Interviewer: What is the target?

Designer: It is an Enterobacteriaceae protein containing a lysozyme inhibitor LprI-like N-terminal domain.

Interviewer: The target's sequence is MKAYFLALPLLLSSAAAWSMSCDNPRSPYDTTYCAALEMVQGDRDLNQQYKNTMSVLSPAQKQIVKNAQISWLKVRDHECAEGSTLLLGCANEKMAARIALLKSIERECRNAGCDNANLSRIE

The starting minibinder, 77 residues long, is QPKKYIIIAIVFQTKDGELRILYFDFDDDDDDKIGDDILNYLEKFGNFNYAYLVIYYIYDDDDDDYEIIIYIYYIIQ

Computed backbone of the complex, before any changes:
Amino acid sequence: MKAYFLALPLLLSSAAAWSMSCDNPRSPYDTTYCAALEMVQGDRDLNQQYKNTMSVLSPAQKQIVKNAQISWLKVRDHECAEGSTLLLGCANEKMAARIALLKSIERECRNAGCDNANLSRIE
Amino acid sequence: QPKKYIIIAIVFQTKDGELRILYFDFDDDDDDKIGDDILNYLEKFGNFNYAYLVIYYIYDDDDDDYEIIIYIYYIIQ
Repeated sequence: MKAYFLALPLLLSSAAAWSMSCDNPRSPYDTTYCAALEMVQGDRDLNQQYKNTMSVLSPAQKQIVKNAQISWLKVRDHECAEGSTLLLGCANEKMAARIALLKSIERECRNAGCDNANLSRIE
Repeated sequence: QPKKYIIIAIVFQTKDGELRILYFDFDDDDDDKIGDDILNYLEKFGNFNYAYLVIYYIYDDDDDDYEIIIYIYYIIQ
């Protein structure tokens, strides 16, 4: 069996636009594509929120959140592991929860003050 | 200066219907090696229904937002 790394034609991207709605996937093929898209968008959103949260922190507080993020990644990878891969639904769910927590940290630090105990939370 | 982060992953469905992801380490300029690593994993993993190679770039252009460019390739088994 050979895997081909040449770009599948832009038709695959076009076919995804024609043949599927990620609000209502119609086949396992559609479900897999939409899960990949959700993962990519989740990763973008997580990185953006991490940047936004870091922007309101002192240098010492940035180090606390950086360490929390590293710990969170390890926990995600451990809890979502199945052999040498991650269960994608598990990973996507954990990314969404981490985004929400980072948003709440940003709001607290802008409005009320940054409690270092909250900065170190990973859940 | 804008920062670029390149992420390479395979998202695939196992024969029993589970969706899984595998990230590939791309932290140096060894582009030839990453292609071999992908092929070696796919041969080792064996049976899957659908697989997509996902390559995406996250650009930090010093505005407040990340930009993303996504390439998703269907992998013919």

Where does it sit?

Designer: Its strands lie across a helical stretch of the target beginning at P28, and alongside the target's E82 to L88 segment, which is mostly loop. All structures and outcomes here are computational predictions, untested by experiment.

Interviewer: The first mutation is D to E at position 60, in binder strand 3. The aspartate forms a salt bridge with the target's K51. What happens?

Designer: It brings a predicted loss, and the binder can't be placed reliably. The charge is unchanged, so the extra length may be the problem.

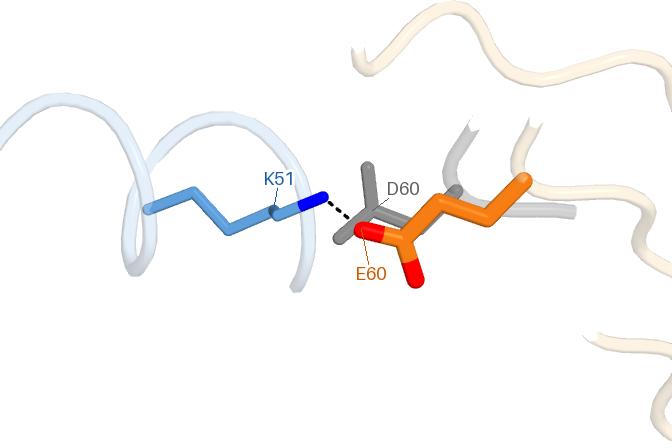
D to E at position 60 near target K51, with the old side chain gray, the new one orange and target residues blue. Each close-up shows one of several predicted models, with close polar atoms joined by dashes; the discussion ignores those that don't recur across predictions.

Interviewer: Next is Y to I at position 56, in strand 3. The tyrosine touches target M39 and V40 and hydrogen-bonds to D43.

Designer: That is a predicted gain, and it becomes the best design so far. Isoleucine touches only V40, and the binder shifts, its V11 moving from target A36 to T32 and its L22 reaching S84. A smaller hydrophobic side chain may let the sheet settle better.

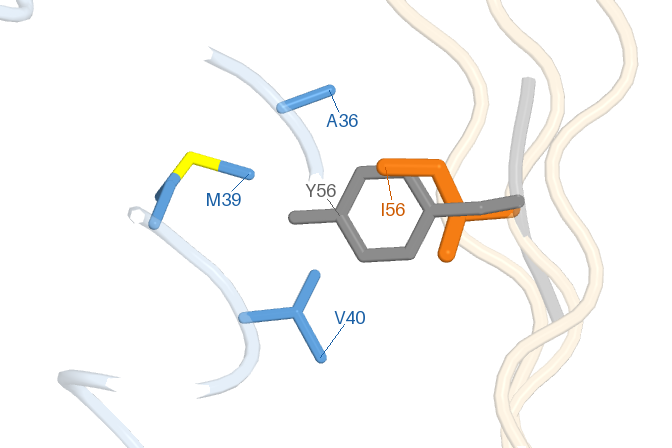
Y to I at position 56, with target A36, M39 and V40.

Interviewer: What about E to K at position 18, in strand 2, where the glutamate rests against target L87?

Designer: The prediction is a loss. Lysine keeps L87 and adds a salt bridge to target E82, but the binder moves, its D16 nearing the like-charged E82 and its I56 leaving V40. Those changes probably outweigh the new bridge.

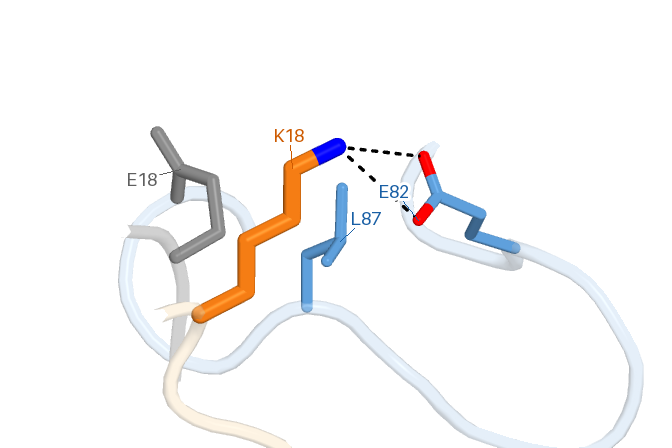
E to K at position 18, with target E82 and L87.

Interviewer: Now a pair in strand 4: I to F at position 72 and Y to P at position 74. The isoleucine touches target Y29, T32 and Y33, while the tyrosine has no consistent partner.

Designer: Together they give a large predicted loss, with no dependable placement. The ring could crowd the helix or proline could disrupt the strand; this variant can't separate the two.

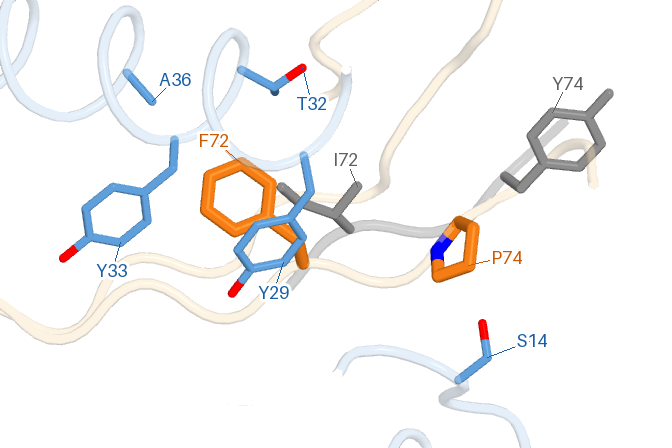
I to F at position 72 and Y to P at position 74, with target Y29, T32 and Y33.

Interviewer: How does Y to V at position 52 fare? This strand 3 tyrosine contacts target P28, Y29 and T32 and hydrogen-bonds to the Y29 backbone.

Designer: A large loss is predicted, and the binding arrangement becomes uncertain. Valine has neither the ring's reach nor its hydroxyl, so it likely gives up an anchor at the start of the helix.

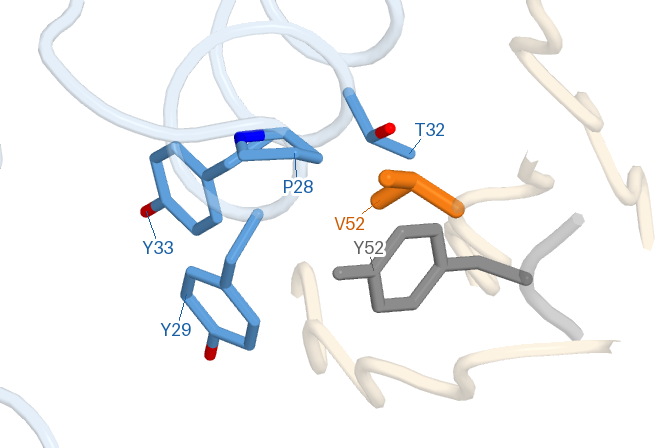
Y to V at position 52, with target P28, Y29, T32 and Y33.

Interviewer: Take F to Y at position 12, in strand 1, where the phenylalanine leans on target T85.

Designer: It comes out as a predicted loss. Tyrosine still touches T85, so the contacts don't explain the difference.

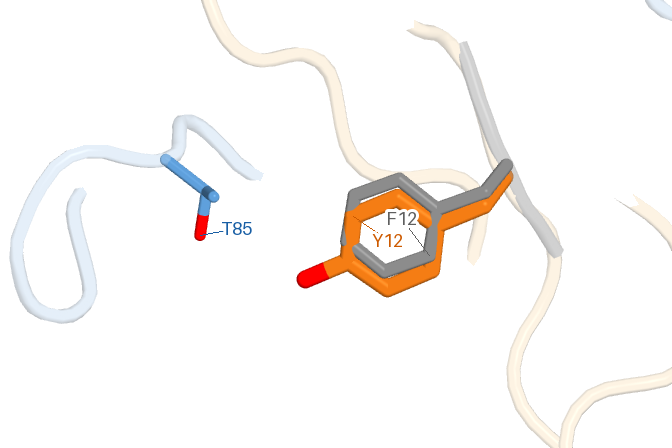
F to Y at position 12, beside target T85.

Interviewer: And I to F at position 72 by itself, replacing the isoleucine against target Y29, T32 and Y33?

Designer: The predicted loss is large, with no trustworthy docking. Phenylalanine is therefore damaging even without the proline, perhaps because a rigid ring fits poorly beside the target's two tyrosines.

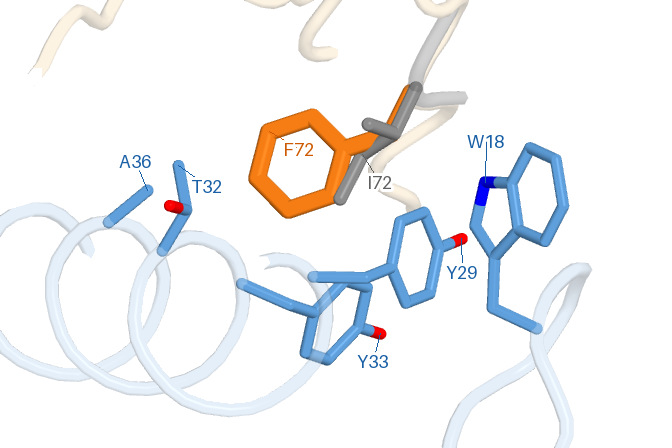
I to F at position 72, with target Y29, T32, Y33 and A36.

Interviewer: Also in strand 4, there is I to T at position 70. The isoleucine lies against target Y33, A36 and L37.

Designer: This variant suffers a large predicted loss. The binder shifts, and threonine touches V40 instead of those three. It keeps isoleucine's branching but is smaller and polar, probably a poor match for that hydrophobic patch.

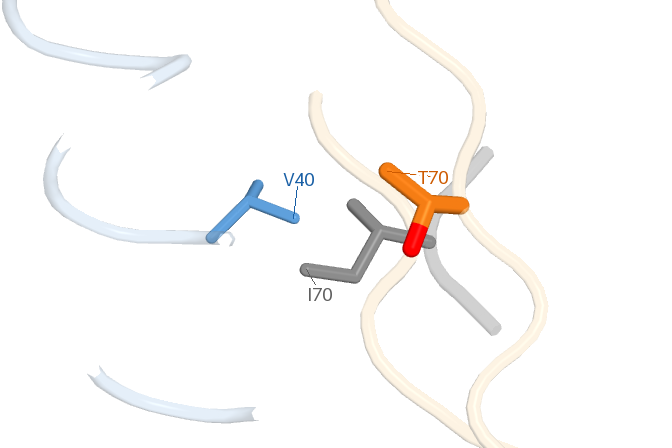
I to T at position 70, with target V40.

Interviewer: What follows from Y to D at position 66, where the strand 4 tyrosine lies against target R44?

Designer: A large predicted loss, and no clear position for the binder. Aspartate might seem a natural partner for arginine, but the broad ring, lying along that long side chain, may matter more than an opposite charge.

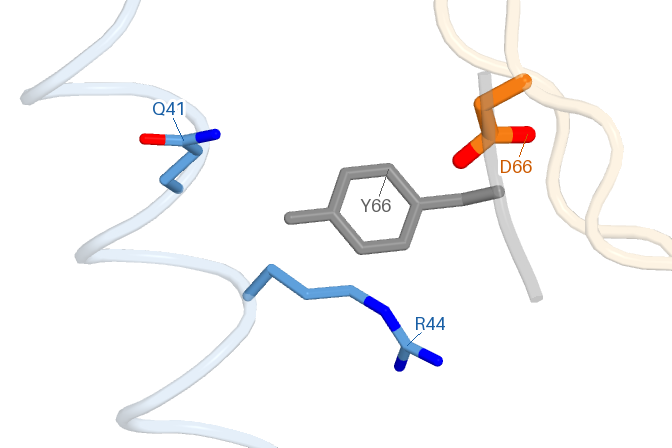
Y to D at position 66, with target Q41 and R44.

Interviewer: Then comes I to L at position 72, again replacing the contact with target Y29, T32 and Y33.

Designer: Here the prediction is a gain, making this the best design so far, with I56 retained. Leucine touches the same three residues. It is the same size but branches farther from the backbone, which may fit the surface more closely.

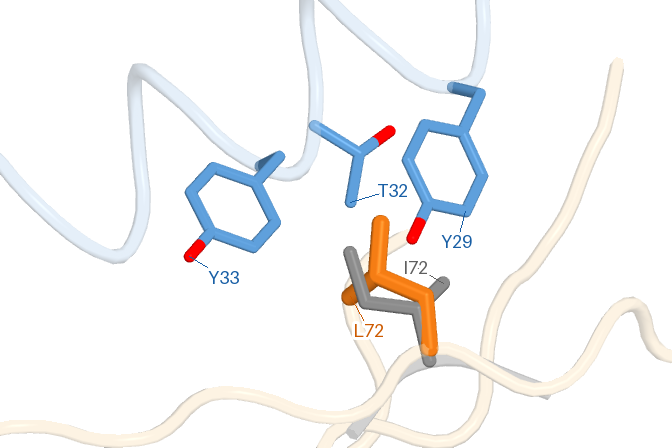
I to L at position 72, with target Y29, T32 and Y33.

Interviewer: From there, what does L to W at position 72 do to the leucine's seat on target Y29, T32 and Y33?

Designer: It produces a large predicted loss and leaves the placement unresolved. Like phenylalanine, tryptophan is probably too bulky for the space.

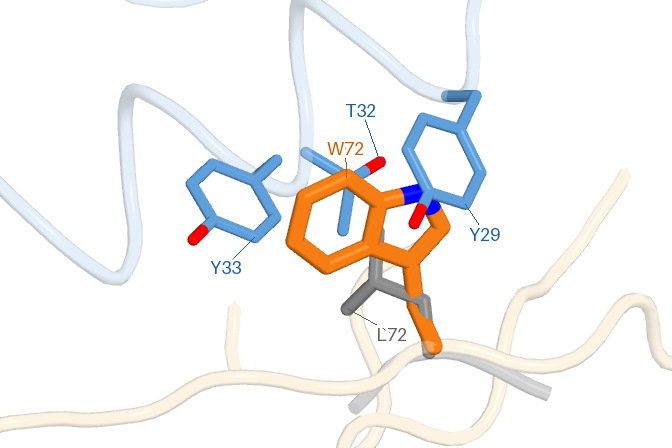
L to W at position 72, with target Y29, T32 and Y33.

Interviewer: Consider I to F at position 70, the isoleucine covering target Y33, A36 and L37.

Designer: That registers as a predicted loss. The ring keeps all three partners, but binder I68 leaves target L37 and binder L19 leaves T31. The added bulk may prop the neighboring surfaces apart.

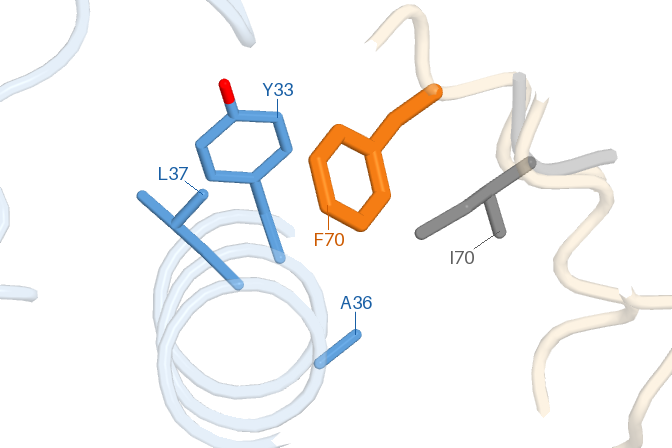
I to F at position 70, with target Y33, A36 and L37.

Interviewer: Two mutations come together now: Y to I at position 23, in strand 2, and I to Y at position 58, in strand 3. The old residues touch target M39 and V40, respectively.

Designer: The pair causes a large predicted loss, and no convincing complex emerges. Shortening one side chain could uncover M39, and enlarging the other could crowd V40, but neither is tested alone.

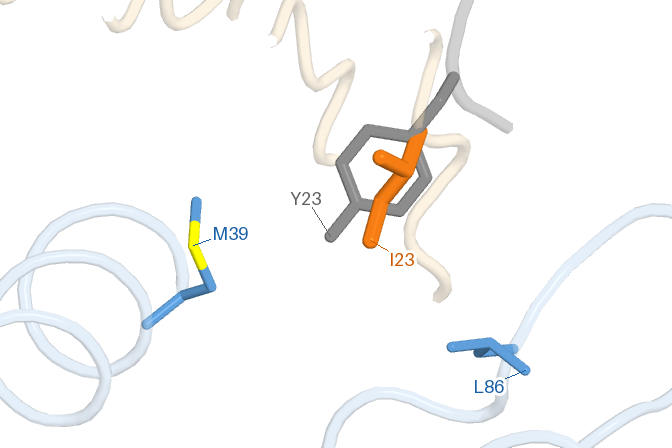
Y to I at position 23, with target M39 and L86.

Interviewer: Another pair is L to K at position 22, in strand 2, and Y to W at position 41, in the binder's helix. The leucine touches target S84, and the tyrosine T85.

Designer: A gain is predicted, so both join I56 and L72 in the best design so far. Lysine keeps the S84 contact, while tryptophan hydrogen-bonds to S84 in place of the T85 contact. Hydrogen-bond donors may suit this polar part of the loop, though neither mutation can be credited separately.

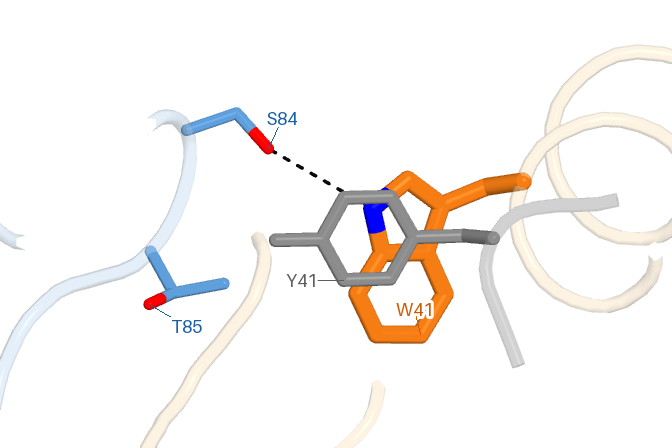
Y to W at position 41, with target S84 and T85.

Interviewer: What about L to F at position 19, in strand 2? The leucine touches target T31, and its backbone hydrogen-bonds to that of L88.

Designer: The result is a predicted loss. Phenylalanine keeps both interactions and adds side-chain contact with L88, but binder I21 loses target M39. The ring may nudge the strand out of its best fit.

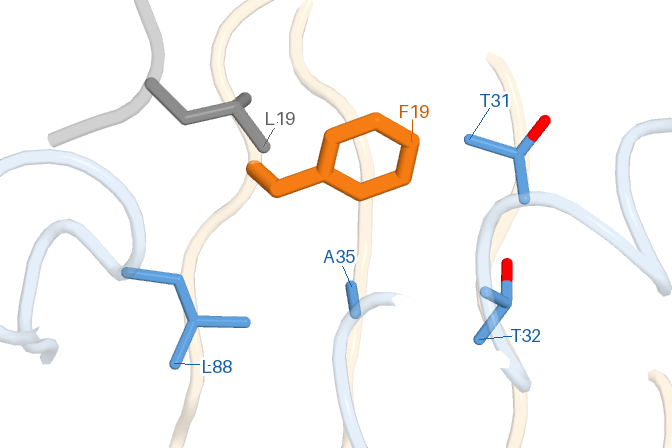
L to F at position 19, with target T31, T32, A35 and L88.

Interviewer: Next are Y to A at position 66 and I to L at position 70. The tyrosine contacts target R44, and the isoleucine Y33, A36 and L37.

Designer: They add up to a large predicted loss. The binder shifts, alanine finds no lasting partner, and leucine only grazes V40. Both positions have been sensitive before, so either mutation could be responsible.

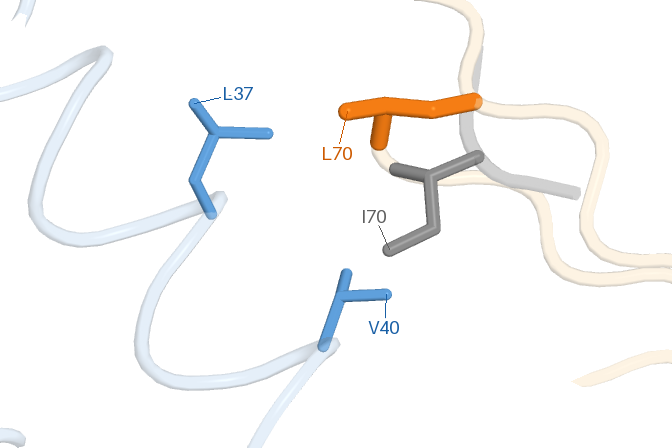
I to L at position 70, with target L37 and V40.

Interviewer: And F to Y at position 12 with I to G at position 69? The phenylalanine touches target T85, while the strand 4 isoleucine makes no regular target contact.

Designer: The prediction shows a large loss. Tyrosine adds a hydrogen bond to T85 and glycine has no steady partner, but the binder moves, its K22 leaving S84 and its I68 leaving L37. Tyrosine alone was a milder setback in an earlier design, so glycine may add to it by loosening the strand.

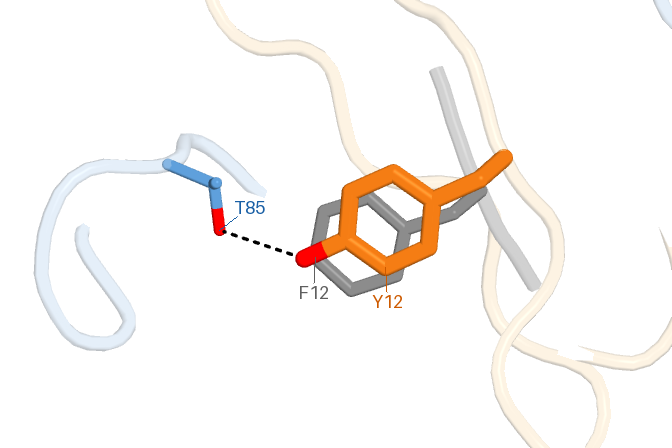
F to Y at position 12, with target T85.

Interviewer: How about L to F at position 72, where leucine meets target Y29, T32 and Y33?

Designer: It gives a large predicted loss. The ring reaches all three, but binder I68 loses target L37. As with the other aromatic variants here, excess bulk is a plausible cause.

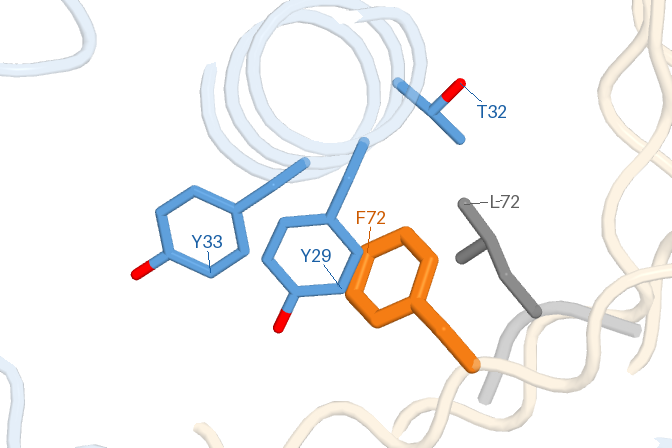
L to F at position 72, with target Y29, T32 and Y33.

Interviewer: Which design is best overall?

Designer: The one carrying K22, W41, I56 and L72. It shows a large predicted gain over the start, and its interface is modelled with confidence.

Its sequence is QPKKYIIIAIVFQTKDGELRIKYFDFDDDDDDKIGDDILNWLEKFGNFNYAYLVIIYIYDDDDDDYEIIIYLYYIIQ

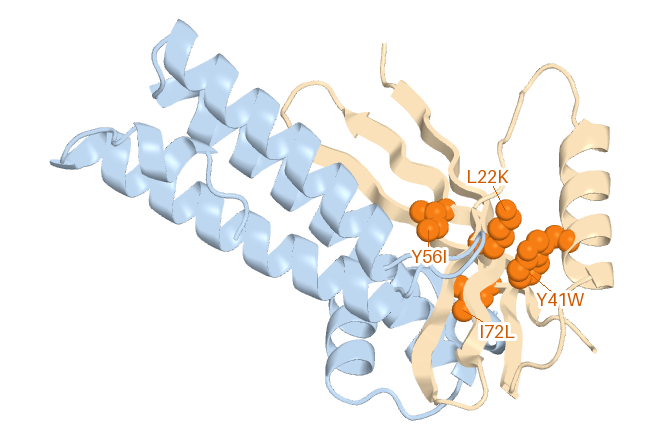
The final complex, with the target pale blue, the binder pale orange and side chains that differ from the start as orange spheres.

Interviewer: So what does this target want from a binder?

Designer: The predictions favor medium-sized aliphatic side chains along the target's helix: binder L72 against Y29, T32 and Y33, I70 against Y33, A36 and L37, and I56 against V40. Tyrosines flank them, with binder Y52 at target P28 and Y29 and binder Y66 along R44.

At the loop, binder L19 and I21 pair backbones with target L88 and L86, and binder R20 forms a salt bridge with E82. Phenylalanine is preferred to tyrosine at position 12, against target T85, and binder K22 and W41 are favored as a pair at S84.

The predictions argue against aromatic rings at binder positions 19, 56, 70 and 72, threonine at 70, and small replacements for the tyrosines at 52 and 66. They also disfavor glutamate at 60 and lysine at 18, where a new salt bridge comes at the expense of the surrounding fit.